Designing an antibody against an Acidobacteriota thioredoxin domain-containing protein

The target, a thioredoxin domain-containing protein from Acidobacteriota: MRFLATTVILLGLAIHAFAGENLKLNPRLDYTSDSEDGPLITGDKMEAGAVAGKPAYIILYQEGCYNSKRQARRTVSLYEKYKGQVQFVVIDLDRYLSPAQQGLRKKYFHGIIPHVVVVDKSGAALYDADGEVDESIISGLLDKALQ

The starting antibody Fv, numbered sequentially along each chain: VH: QVQLVQSGAEVKKPGSSVKVSCKASGGNLKYLRIGWVRQAPGQGLEWVGSVKFGTGFTNYARKFQGRVTITADKSSNIAYMELTSLRFEDTAVYYCARIKRGHKSPDSNRISYEMDVWGQGTTVTVSS VL: QSALTQPPSASGSPGQSVTISCTGTYNDIDKHSPISWYQQHAGKVPKLMIFEVSKRASGVPDRFSGSKSGNTASLTVSGLQAEDEADYYCSSFDYSDNTWVFGGGTKLTVL

Modelled complex:
């Protein structure tokens, strides 16, 4: 039973991956072109997958992609609006992926970047599509998922 | 125009290691990606692994995991492939090639990868 | 378990057309990148001929063309010439495993 306490709270054992935190755009990049290479979104716990119990926003992208840079800006904007309520999973396909992130790549990625998924608290996909997506469309889905 | 020049031929004993270099020059070398492909005598092309200079991140074919190390020196634009615990069947020509990413084809917007510039090859012979 | 299957050989007479197939064997066709084609003359390095299914690399003559239908990509060499005698390899990238795949190669003989 104690669950609780200890296992979940201590988190230092990292038995469960938690969603990304303190998400920001990479300040060293030019977000107006394809020309620069590097992670588009930085933060803490960037290796996280999604867990049941909260809605999640998932982005899969490659570095040096203008469309991915535009979606990364929208992703950070959405993060500021929904942090604490929604899990944000950021998958840079040009970097090491955790086992959880490899599973998400296998499930959702079909070779078009960026790719965006929104799941509800049960893990059911509310949105799963290739390409950029407007922030207002995602906000609408997340607002509904949080009700 | 990008050119790739590889180190010279090597003769090695079983159980030893070999390290092949691939120097890139000319053209636009930003965001350089180098793949390694080998070809045993009379055989087809086989992917070994790759490195991305911008991040240093590597991918290896499962067959070589644990025996291959691919590195990149961004300051000199040289990639290295080291293969350890050599066996007779590792005898091959080892090529480096620049991996170019595309993302638009007549049939889809899917990311494509092609090796558009090849080094001259490095013959590695493993014999006792 | 990605594989690309090519016939081991193909042949044609000068001036004719030859088509080389490359068929993917995988559970999810959408998990593989568009096909590239490489030419390798005996004793020479491989050369990119076709990328993104049907785009010719710089300097590749119009008589080389690429296409696909379902799981099968095709390289067609029309107006066959003696210098086209070479080995031809198809290749793709597996998005799910982050790995490259080459076909086994096709030896094209000009009769």
């Amino acid at each position: 039973m104690r669950f609780l306490a200890t296992t979940v709270i201590l988190l230092g054992l990292a038995i469960h991956a938690f969603a990304g935190e303190n998400l920001k755009l990479n300040p060293r990049l030019d977000y107006t072109s394809d020309s620069e290479d590097g992670p588009l979104i930085t933060g803490d716990k960037m290796e996280a997958g999604a867990v049941a119990g909260k809605p999640a926003y998932i982005i899969l992208y490659q570095e040096g992609c203008y469309n991915s840079k535009r979606q990364a800006r929208r992703t950070v904007s959405l993060y500021e609006k929904y942090k604490g309520q929604v899990q944000f999973v950021v998958i840079d396909l040009d970097r090491y992926l955790s086992p959880a992130q490899q599973g998400l790549r296998k499930k959702y990625f079909h070779g078009i970047i960026p790719h965006v998924v929104v799941v509800d608290k049960s893990g059911a996909a509310l949105y799963d599509a290739d390409g950029e997506v407007d922030e207002s469309i995602i906000s609408g889905l997340l607002d509904k998922a949080l009700q | 125009q990008v050119q790739l020049v590889q180190s010279g031929a090597e003769v090695k004993k079983p159980g030893s290691s070999v390290k092949v270099s691939c120097k890139a020059s000319g053209g636009n070398l930003k965001y350089l990606r180098i793949g390694w492909v080998r070809q045993a005598p009379g055989q087809g092309l086989e992917w070994v692994g790759s490195v991305k200079f911008g991040t240093g991140f590597t991918n290896y074919a499962r067959k070589f995991q644990g025996r291959v190390t691919i590195t990149a020196d961004k300051s000199s634009n040289i990639a290295y492939m080291e293969l350890t615990s050599l066996r007779f069947e590792d005898t091959a020509v080892y090529y480096c090639a620049r991996i170019k990413r595309g993302h638009k084809s007549p049939d889809s917007n899917r990311i494509s990868y092609e090796m558009d510039v090849w080094g001259q090859g490095t013959t590695v012979t493993v014999s006792s | 378990q990605s594989a690309l299957t090519q016939p081991p050989s193909a042949s044609g007479s000068p001036g004719q057309s030859v088509t080389i197939s490359c068929t993917g064997t995988y559970n999810d066709i959408d998990k593989h990148s568009p096909i590239s084609w490489y030419q390798q003359h005996a004793g020479k390095v491989p050369k990119l001929m076709i990328f993104e299914v049907s785009k010719r690399a710089s300097g590749v003559p119009d008589r080389f063309s690429g296409s696909k239908s379902g799981n099968t990509a095709s390289l067609t060499v029309s107006g066959l010439q003696a210098e086209d005698e070479a080995d031809y390899y198809c290749s793709s990238f597996d998005y799910s495993d982050n790995t490259w795949v080459f076909g086994g190669g096709t030896k094209l003989t000009v009769l």

Nothing here is measured; all structures and outcomes are computed predictions.

1. In which direction does heavy-chain R33L+Y113H push predicted binding? Result: Sharply downward, so the starting design remains the parent, the best so far. In it, heavy-chain Arg33 forms a salt bridge with target Asp94, and heavy-chain Tyr113 hydrogen-bonds to target Gln62. Leucine lacks the charge and histidine is shorter, so either could be responsible, but the variant cannot be placed reliably.

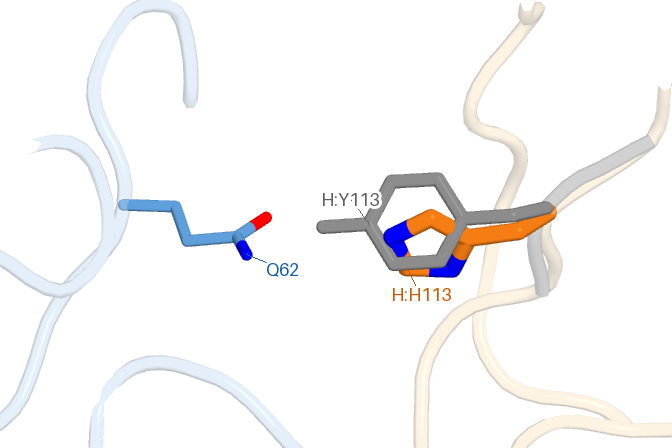
Heavy-chain Y113H overlaid on the parent's pose near target Gln62, with the old side chain gray, the new orange and target residues blue. The close-ups each come from a single predicted structure, whose polar contacts are dashed; the discussion ignores those that don't recur across predictions.

2. What does heavy-chain I111F+Y113F do to predicted affinity? Result: Reduces it greatly, and the parent stays. Heavy-chain Ile111 pairs backbones with target Gly111 and rests against it and target Ile113. A ring may crowd that spot, while heavy-chain Phe113 lacks the hydroxyl that reaches target Gln62. The variant's pose is uncertain.

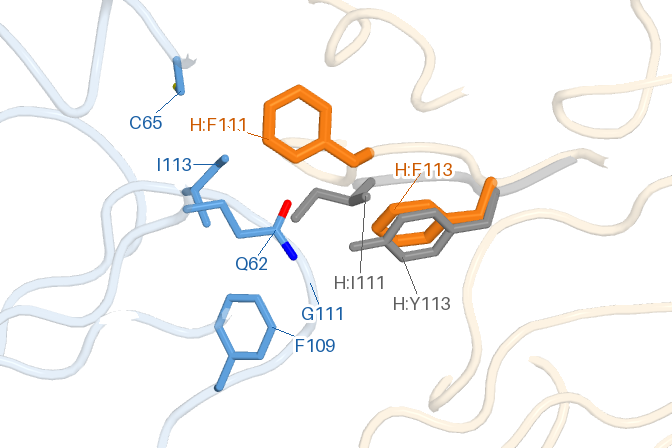
Heavy-chain I111F+Y113F overlaid on the parent's pose near target Gln62, Gly111 and Ile113.

3. In the model, does heavy-chain F57N + light-chain Y95P tighten or loosen the complex? Result: It loosens it greatly and is dropped. Heavy-chain Phe57 covers target Asp94, Arg95 and Tyr96, while light-chain Tyr95 lies along target Phe109, His110 and Gly111. No dependable pose emerges, plausibly because both broad aromatic surfaces are gone.

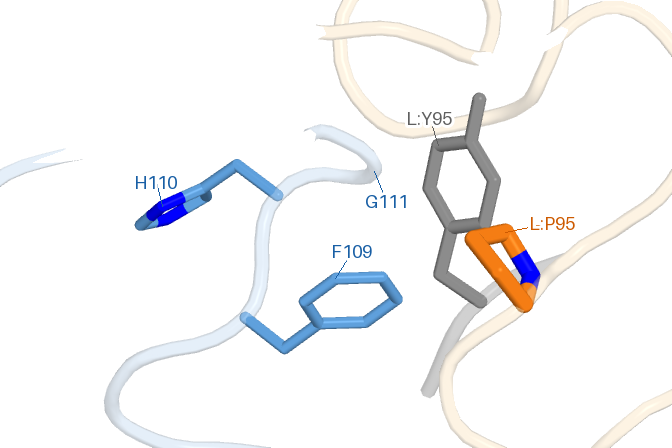
Light-chain Y95P overlaid on the parent's pose near target Phe109, His110 and Gly111.

4. Is heavy-chain Y113R expected to increase affinity? Result: No; a large decrease is expected, and the parent stays. Arginine can donate hydrogen bonds, but its flexible, charged side chain apparently cannot substitute for tyrosine beside target Gln62. The new contacts are unresolved.

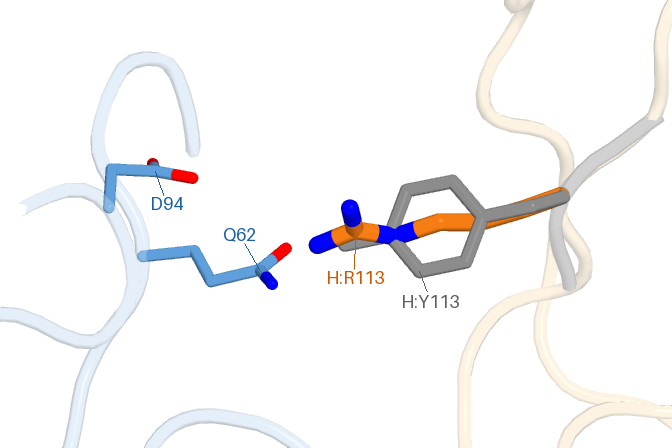
Heavy-chain Y113R overlaid on the parent's pose near target Gln62 and Asp94.

5. In which direction does heavy-chain I111V + light-chain Y95F push predicted binding? Result: Far downward, so neither is kept. Both original residues touch the loop around target Gly111. Removing just a methyl group and a hydroxyl leaves no trustworthy pose, suggesting that at least one position needs a precise fit.

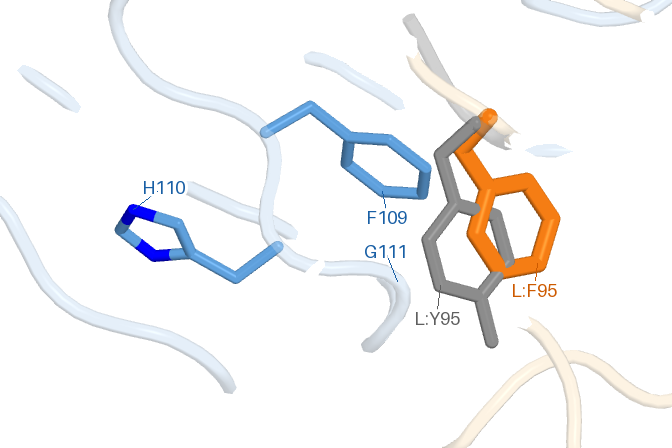
Light-chain Y95F beside target Phe109, His110 and Gly111.

6. What does heavy-chain Y113E do to predicted affinity? Result: Reduces it sharply, and the parent stands. Glutamate is shorter than the tyrosine that reaches target Gln62 and brings negative charge toward an acidic surface. With no settled pose, and arginine also failing, the likely preference is for a neutral, hydrogen-bonding ring.

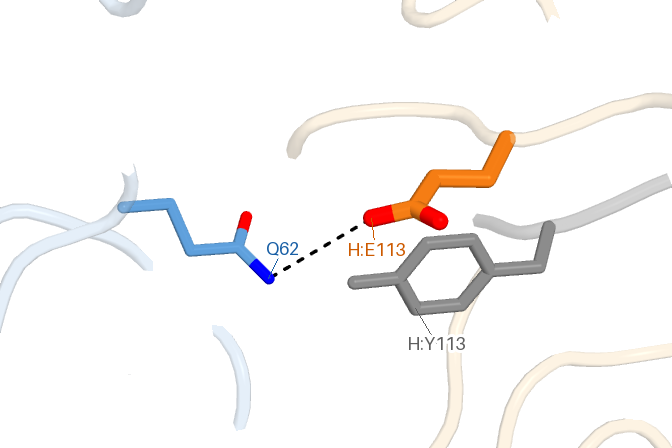
Heavy-chain Y113E beside target Gln62.

7. In the model, does heavy-chain Y31N tighten or loosen the complex? Result: Neither appreciably, so the parent stays. Tyrosine lies across target Ser35, Glu36 and Asp37, hydrogen-bonding to the backbone of the first two. Asparagine touches only target Asp37, but heavy-chain Lys30 gains a hydrogen bond to the target Ser35 backbone, which may compensate.

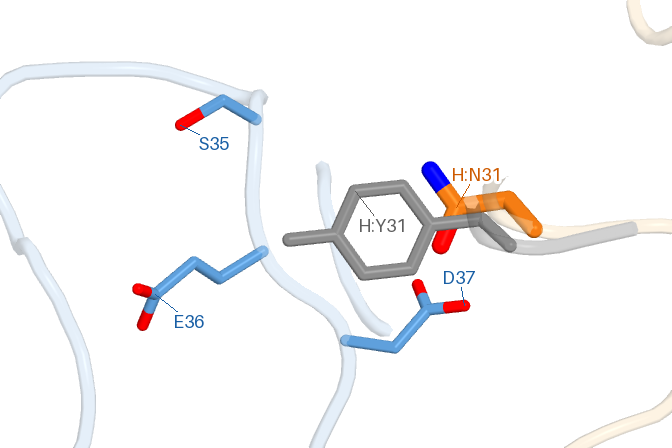
Heavy-chain Y31N beside target Ser35, Glu36 and Asp37.

8. Is heavy-chain Y31F+R110H expected to increase affinity? Result: No; a steep decrease is expected, and both are dropped. Heavy-chain Arg110 hydrogen-bonds to the target His110 backbone and leans on target Ile112. Since heavy-chain Tyr31 proved replaceable, losing arginine seems the likelier cause, but the pose is unclear and phenylalanine is untested alone.

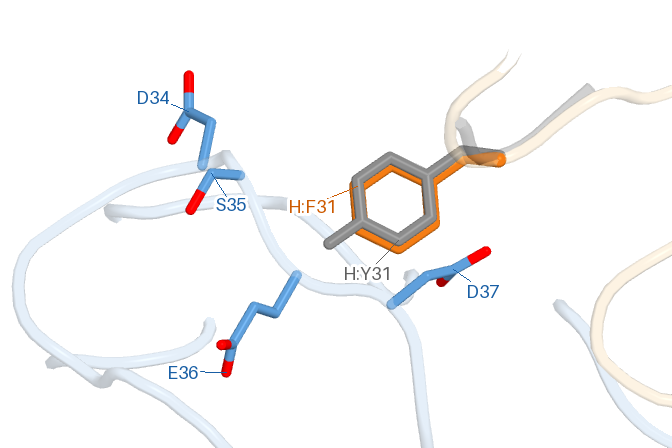
Heavy-chain Y31F overlaid on the parent's pose near target Ser35, Glu36 and Asp37.

9. In which direction does heavy-chain I111E + light-chain D30V push predicted binding? Result: Steeply downward, so the parent stays. Glutamate puts a charge where isoleucine meets the hydrophobic target Ile113, which is probably costly. Valine may also disturb the contact between light-chain Asp30 and target His110. No reliable pose settles the matter.

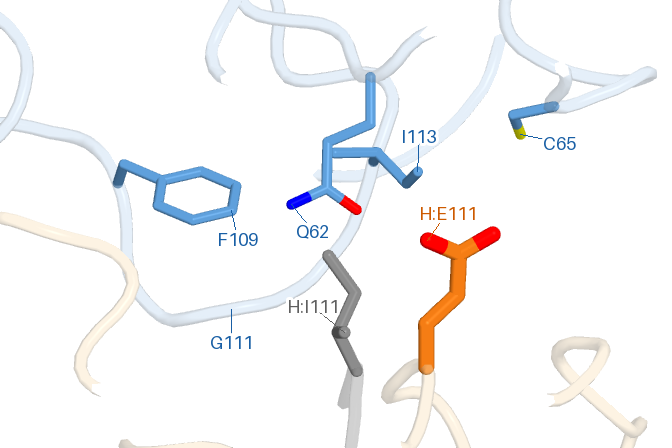
Heavy-chain I111E among target Phe109, Gly111 and Ile113.

10. What does heavy-chain R101S + light-chain N98L do to predicted affinity? Result: Reduces it greatly, and neither is kept. Heavy-chain Arg101 hydrogen-bonds to target Gln62 and the backbone of target Glu63 and Gly64, whereas light-chain Asn98 only grazes target Arg105. Serine's short reach is the likelier problem, though the variant's placement is uncertain.

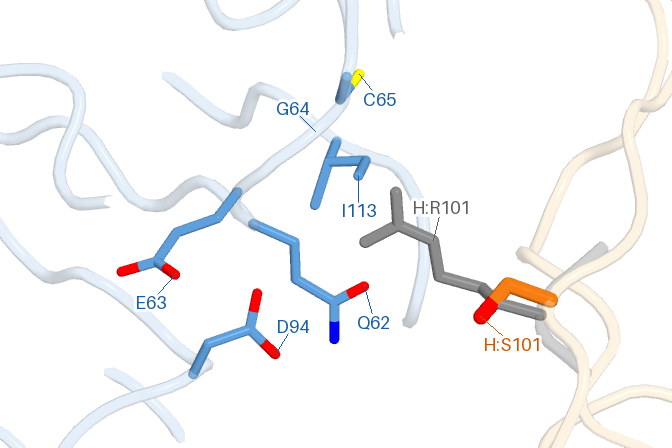
Heavy-chain R101S overlaid on the parent's pose near target Gln62, Glu63 and Gly64.

11. In the model, does light-chain N98Y tighten or loosen the complex? Result: It tightens it, and this variant becomes the parent. Where asparagine hardly reaches the target, tyrosine rests against target Leu93 and Arg105 and hydrogen-bonds to that leucine's backbone, apparently filling unused space. Heavy-chain Asn109 also trades its contact with target Ile112 for backbone pairing with target Ile113.

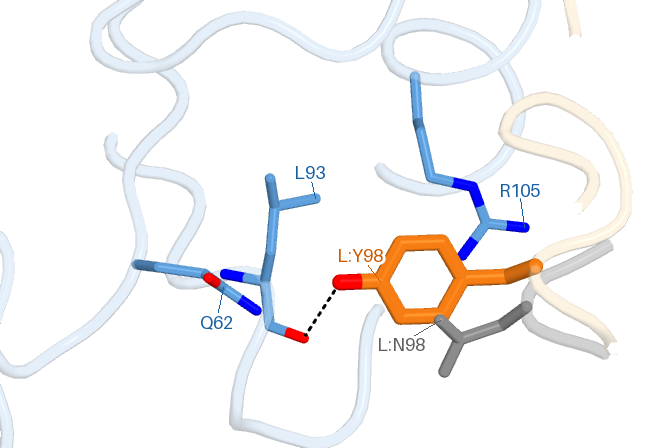
Light-chain N98Y beside target Gln62, Leu93 and Arg105.

12. Is heavy-chain S108L+Y113N expected to increase affinity? Result: No; a large decrease is expected, and the parent stays. Leucine gains a contact with target Ile112, but asparagine loses tyrosine's bond to target Gln62. The salt bridge from heavy-chain Arg33 to target Asp94 also disappears, suggesting that the tyrosine helps organize its surroundings.

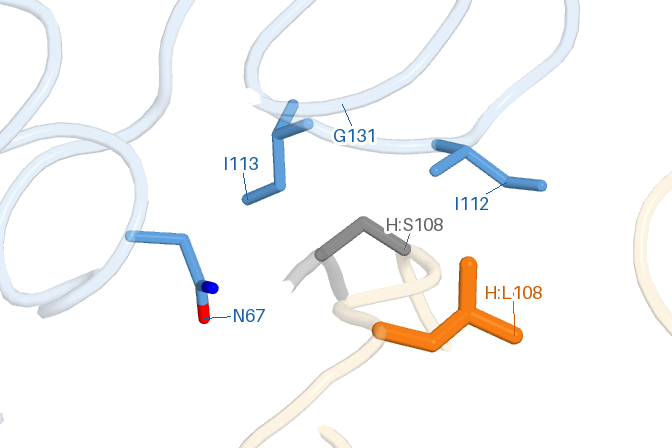
Heavy-chain S108L beside target Asn67, Ile112 and Ile113.

13. In which direction does heavy-chain D107R+N109S push predicted binding? Result: Upward, and both enter the parent. The direct contacts do not explain this: serine loses the backbone pairing with target Ile113, and arginine, replacing an unengaged aspartate, sits near the like-charged target Arg70. Gains elsewhere may help, as light-chain Tyr98 hydrogen-bonds to target Gln62 and heavy-chain Ile111 settles against target Gly111.

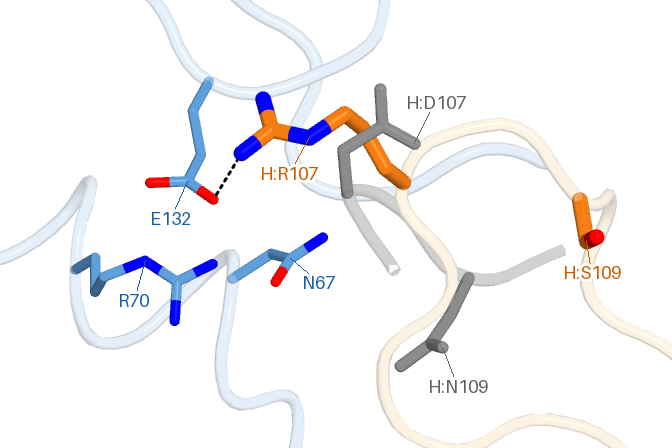
Heavy-chain D107R+N109S near target Asn67, Arg70 and Glu132, with the old binder overlaid on the new pose.

14. What does heavy-chain R101L + light-chain Y98N do to predicted affinity? Result: Reduces it greatly, so the parent stands. Leucine loses arginine's hydrogen bonds to target Gln62 and Glu63, while asparagine merely brushes target Leu93 and Arg105, undoing round 11. The binder shifts, and heavy-chain Tyr113 releases target Gln62. New contacts with target Asp34 and Asn67 apparently cannot compensate.

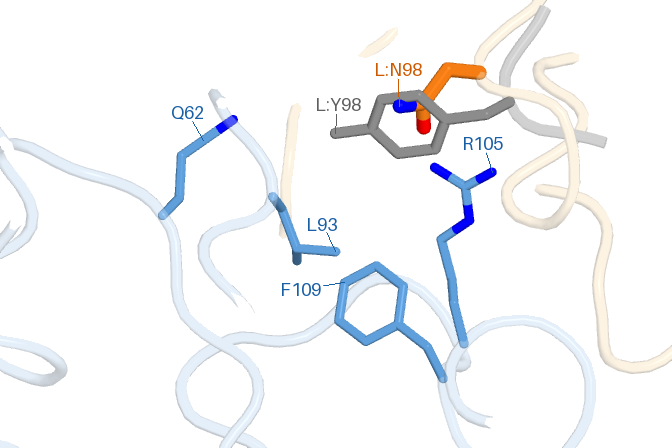
Light-chain Y98N beside target Gln62, Leu93 and Arg105.

15. In the model, does heavy-chain P106H + light-chain S96Y tighten or loosen the complex? Result: It tightens it, giving a new parent. Histidine, like proline, only skims the target. Light-chain Tyr96 replaces serine's faint contact with packing against target Lys106 and a hydrogen bond from its own backbone to target Arg105. Heavy-chain Lys104 gains a salt bridge to target Asp34 and heavy-chain Arg107 pairs backbones with target Glu132, although light-chain Asp97 loses its bridge to target Lys106. Neither replacement can be credited alone.

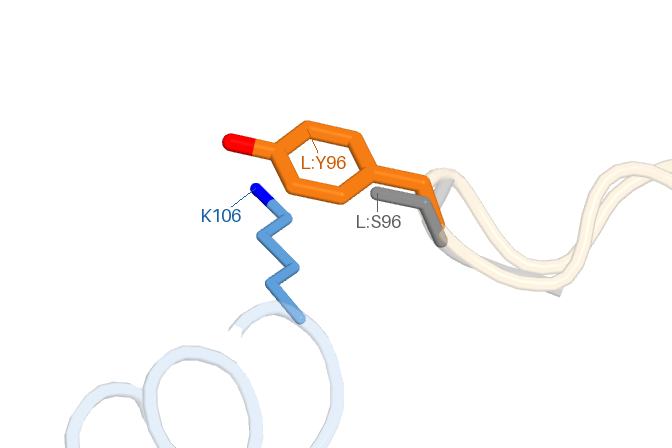
Light-chain S96Y beside target Lys106.

16. Is light-chain D28E+D30E expected to increase affinity? Result: No; essentially no change is expected, and the parent stays. Light-chain Asp28 has no lasting target contact, and light-chain Asp30 now only grazes target His110. Neither glutamate engages the target, so extra length probably matters little here.

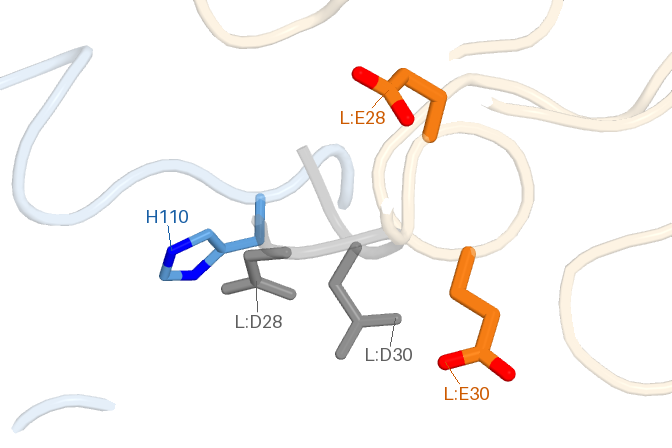
Light-chain D28E+D30E near target His110.

17. In which direction does heavy-chain F57M+S109F push predicted binding? Result: Nowhere much, so the parent stays. Methionine keeps contact with target Arg95 but loses target Asp94 and Tyr96. In this parent, heavy-chain Ser109 hydrogen-bonds to target Asn67 and pairs backbones with target Ile113. Phenylalanine keeps the pairing but exchanges the other bond for contact with target Cys65. Gains and losses may cancel.

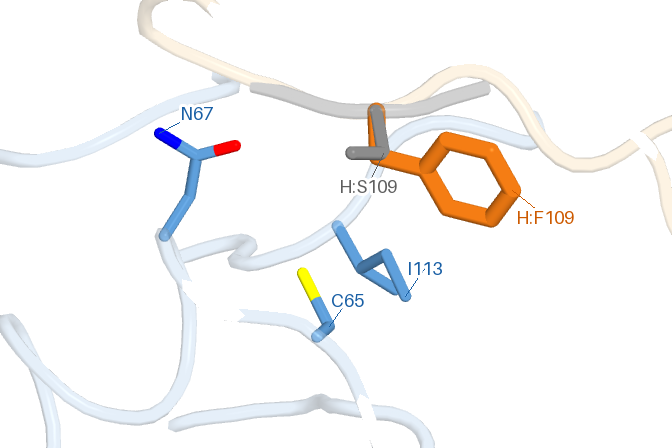
Heavy-chain S109F beside target Cys65, Asn67 and Ile113.

The best design comes from round 15 and is predicted to bind far better than the start. It carries heavy-chain P106H+D107R+N109S and light-chain S96Y+N98Y.

Its sequence: VH: QVQLVQSGAEVKKPGSSVKVSCKASGGNLKYLRIGWVRQAPGQGLEWVGSVKFGTGFTNYARKFQGRVTITADKSSNIAYMELTSLRFEDTAVYYCARIKRGHKSHRSSRISYEMDVWGQGTTVTVSS VL: QSALTQPPSASGSPGQSVTISCTGTYNDIDKHSPISWYQQHAGKVPKLMIFEVSKRASGVPDRFSGSKSGNTASLTVSGLQAEDEADYYCSSFDYYDYTWVFGGGTKLTVL

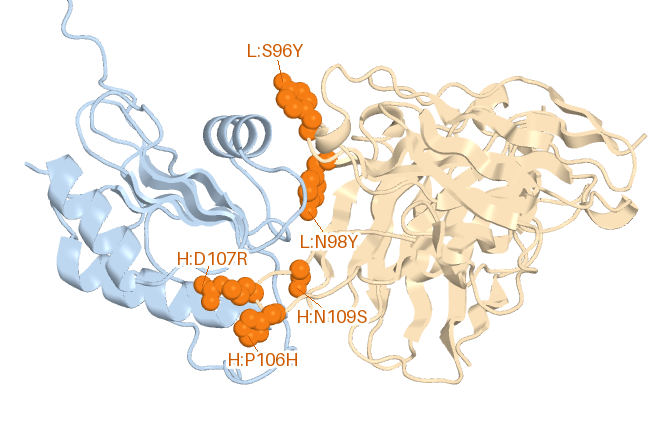
The final complex, with the target pale blue, the binder pale orange and side chains differing from the start as orange spheres.

The predictions favor positive side chains facing the target's acidic loops: heavy-chain Arg33 at target Asp94, heavy-chain Lys52 at target Asp37, Glu63 and Asp94, and heavy-chain Lys104 and Arg107 at target Asp34 and Asp134, respectively. Around target Gln62 to Gly64, they favor the hydroxyl-bearing ring of heavy-chain Tyr113 and the long hydrogen-bond donor of heavy-chain Arg101.

Along target Phe109 to Ile113, they favor backbone pairing and close packing, supplied by heavy-chain Ser109, Arg110 and Ile111 with light-chain Tyr95. Rings suit the surface spanning target Leu93 to Tyr96, Arg105 and Lys106, which is met by heavy-chain Phe57 and light-chain Tyr96 and Tyr98. The last is the only gain traced to a single replacement.

Heavy-chain positions 31 and 109 and light-chain positions 28 and 30 appear to allow some variation. The predictions argue against either charge at heavy-chain position 113 and, on evidence from paired replacements only, against removing the interface arginines or altering heavy-chain Ile111 and light-chain Tyr95, even conservatively.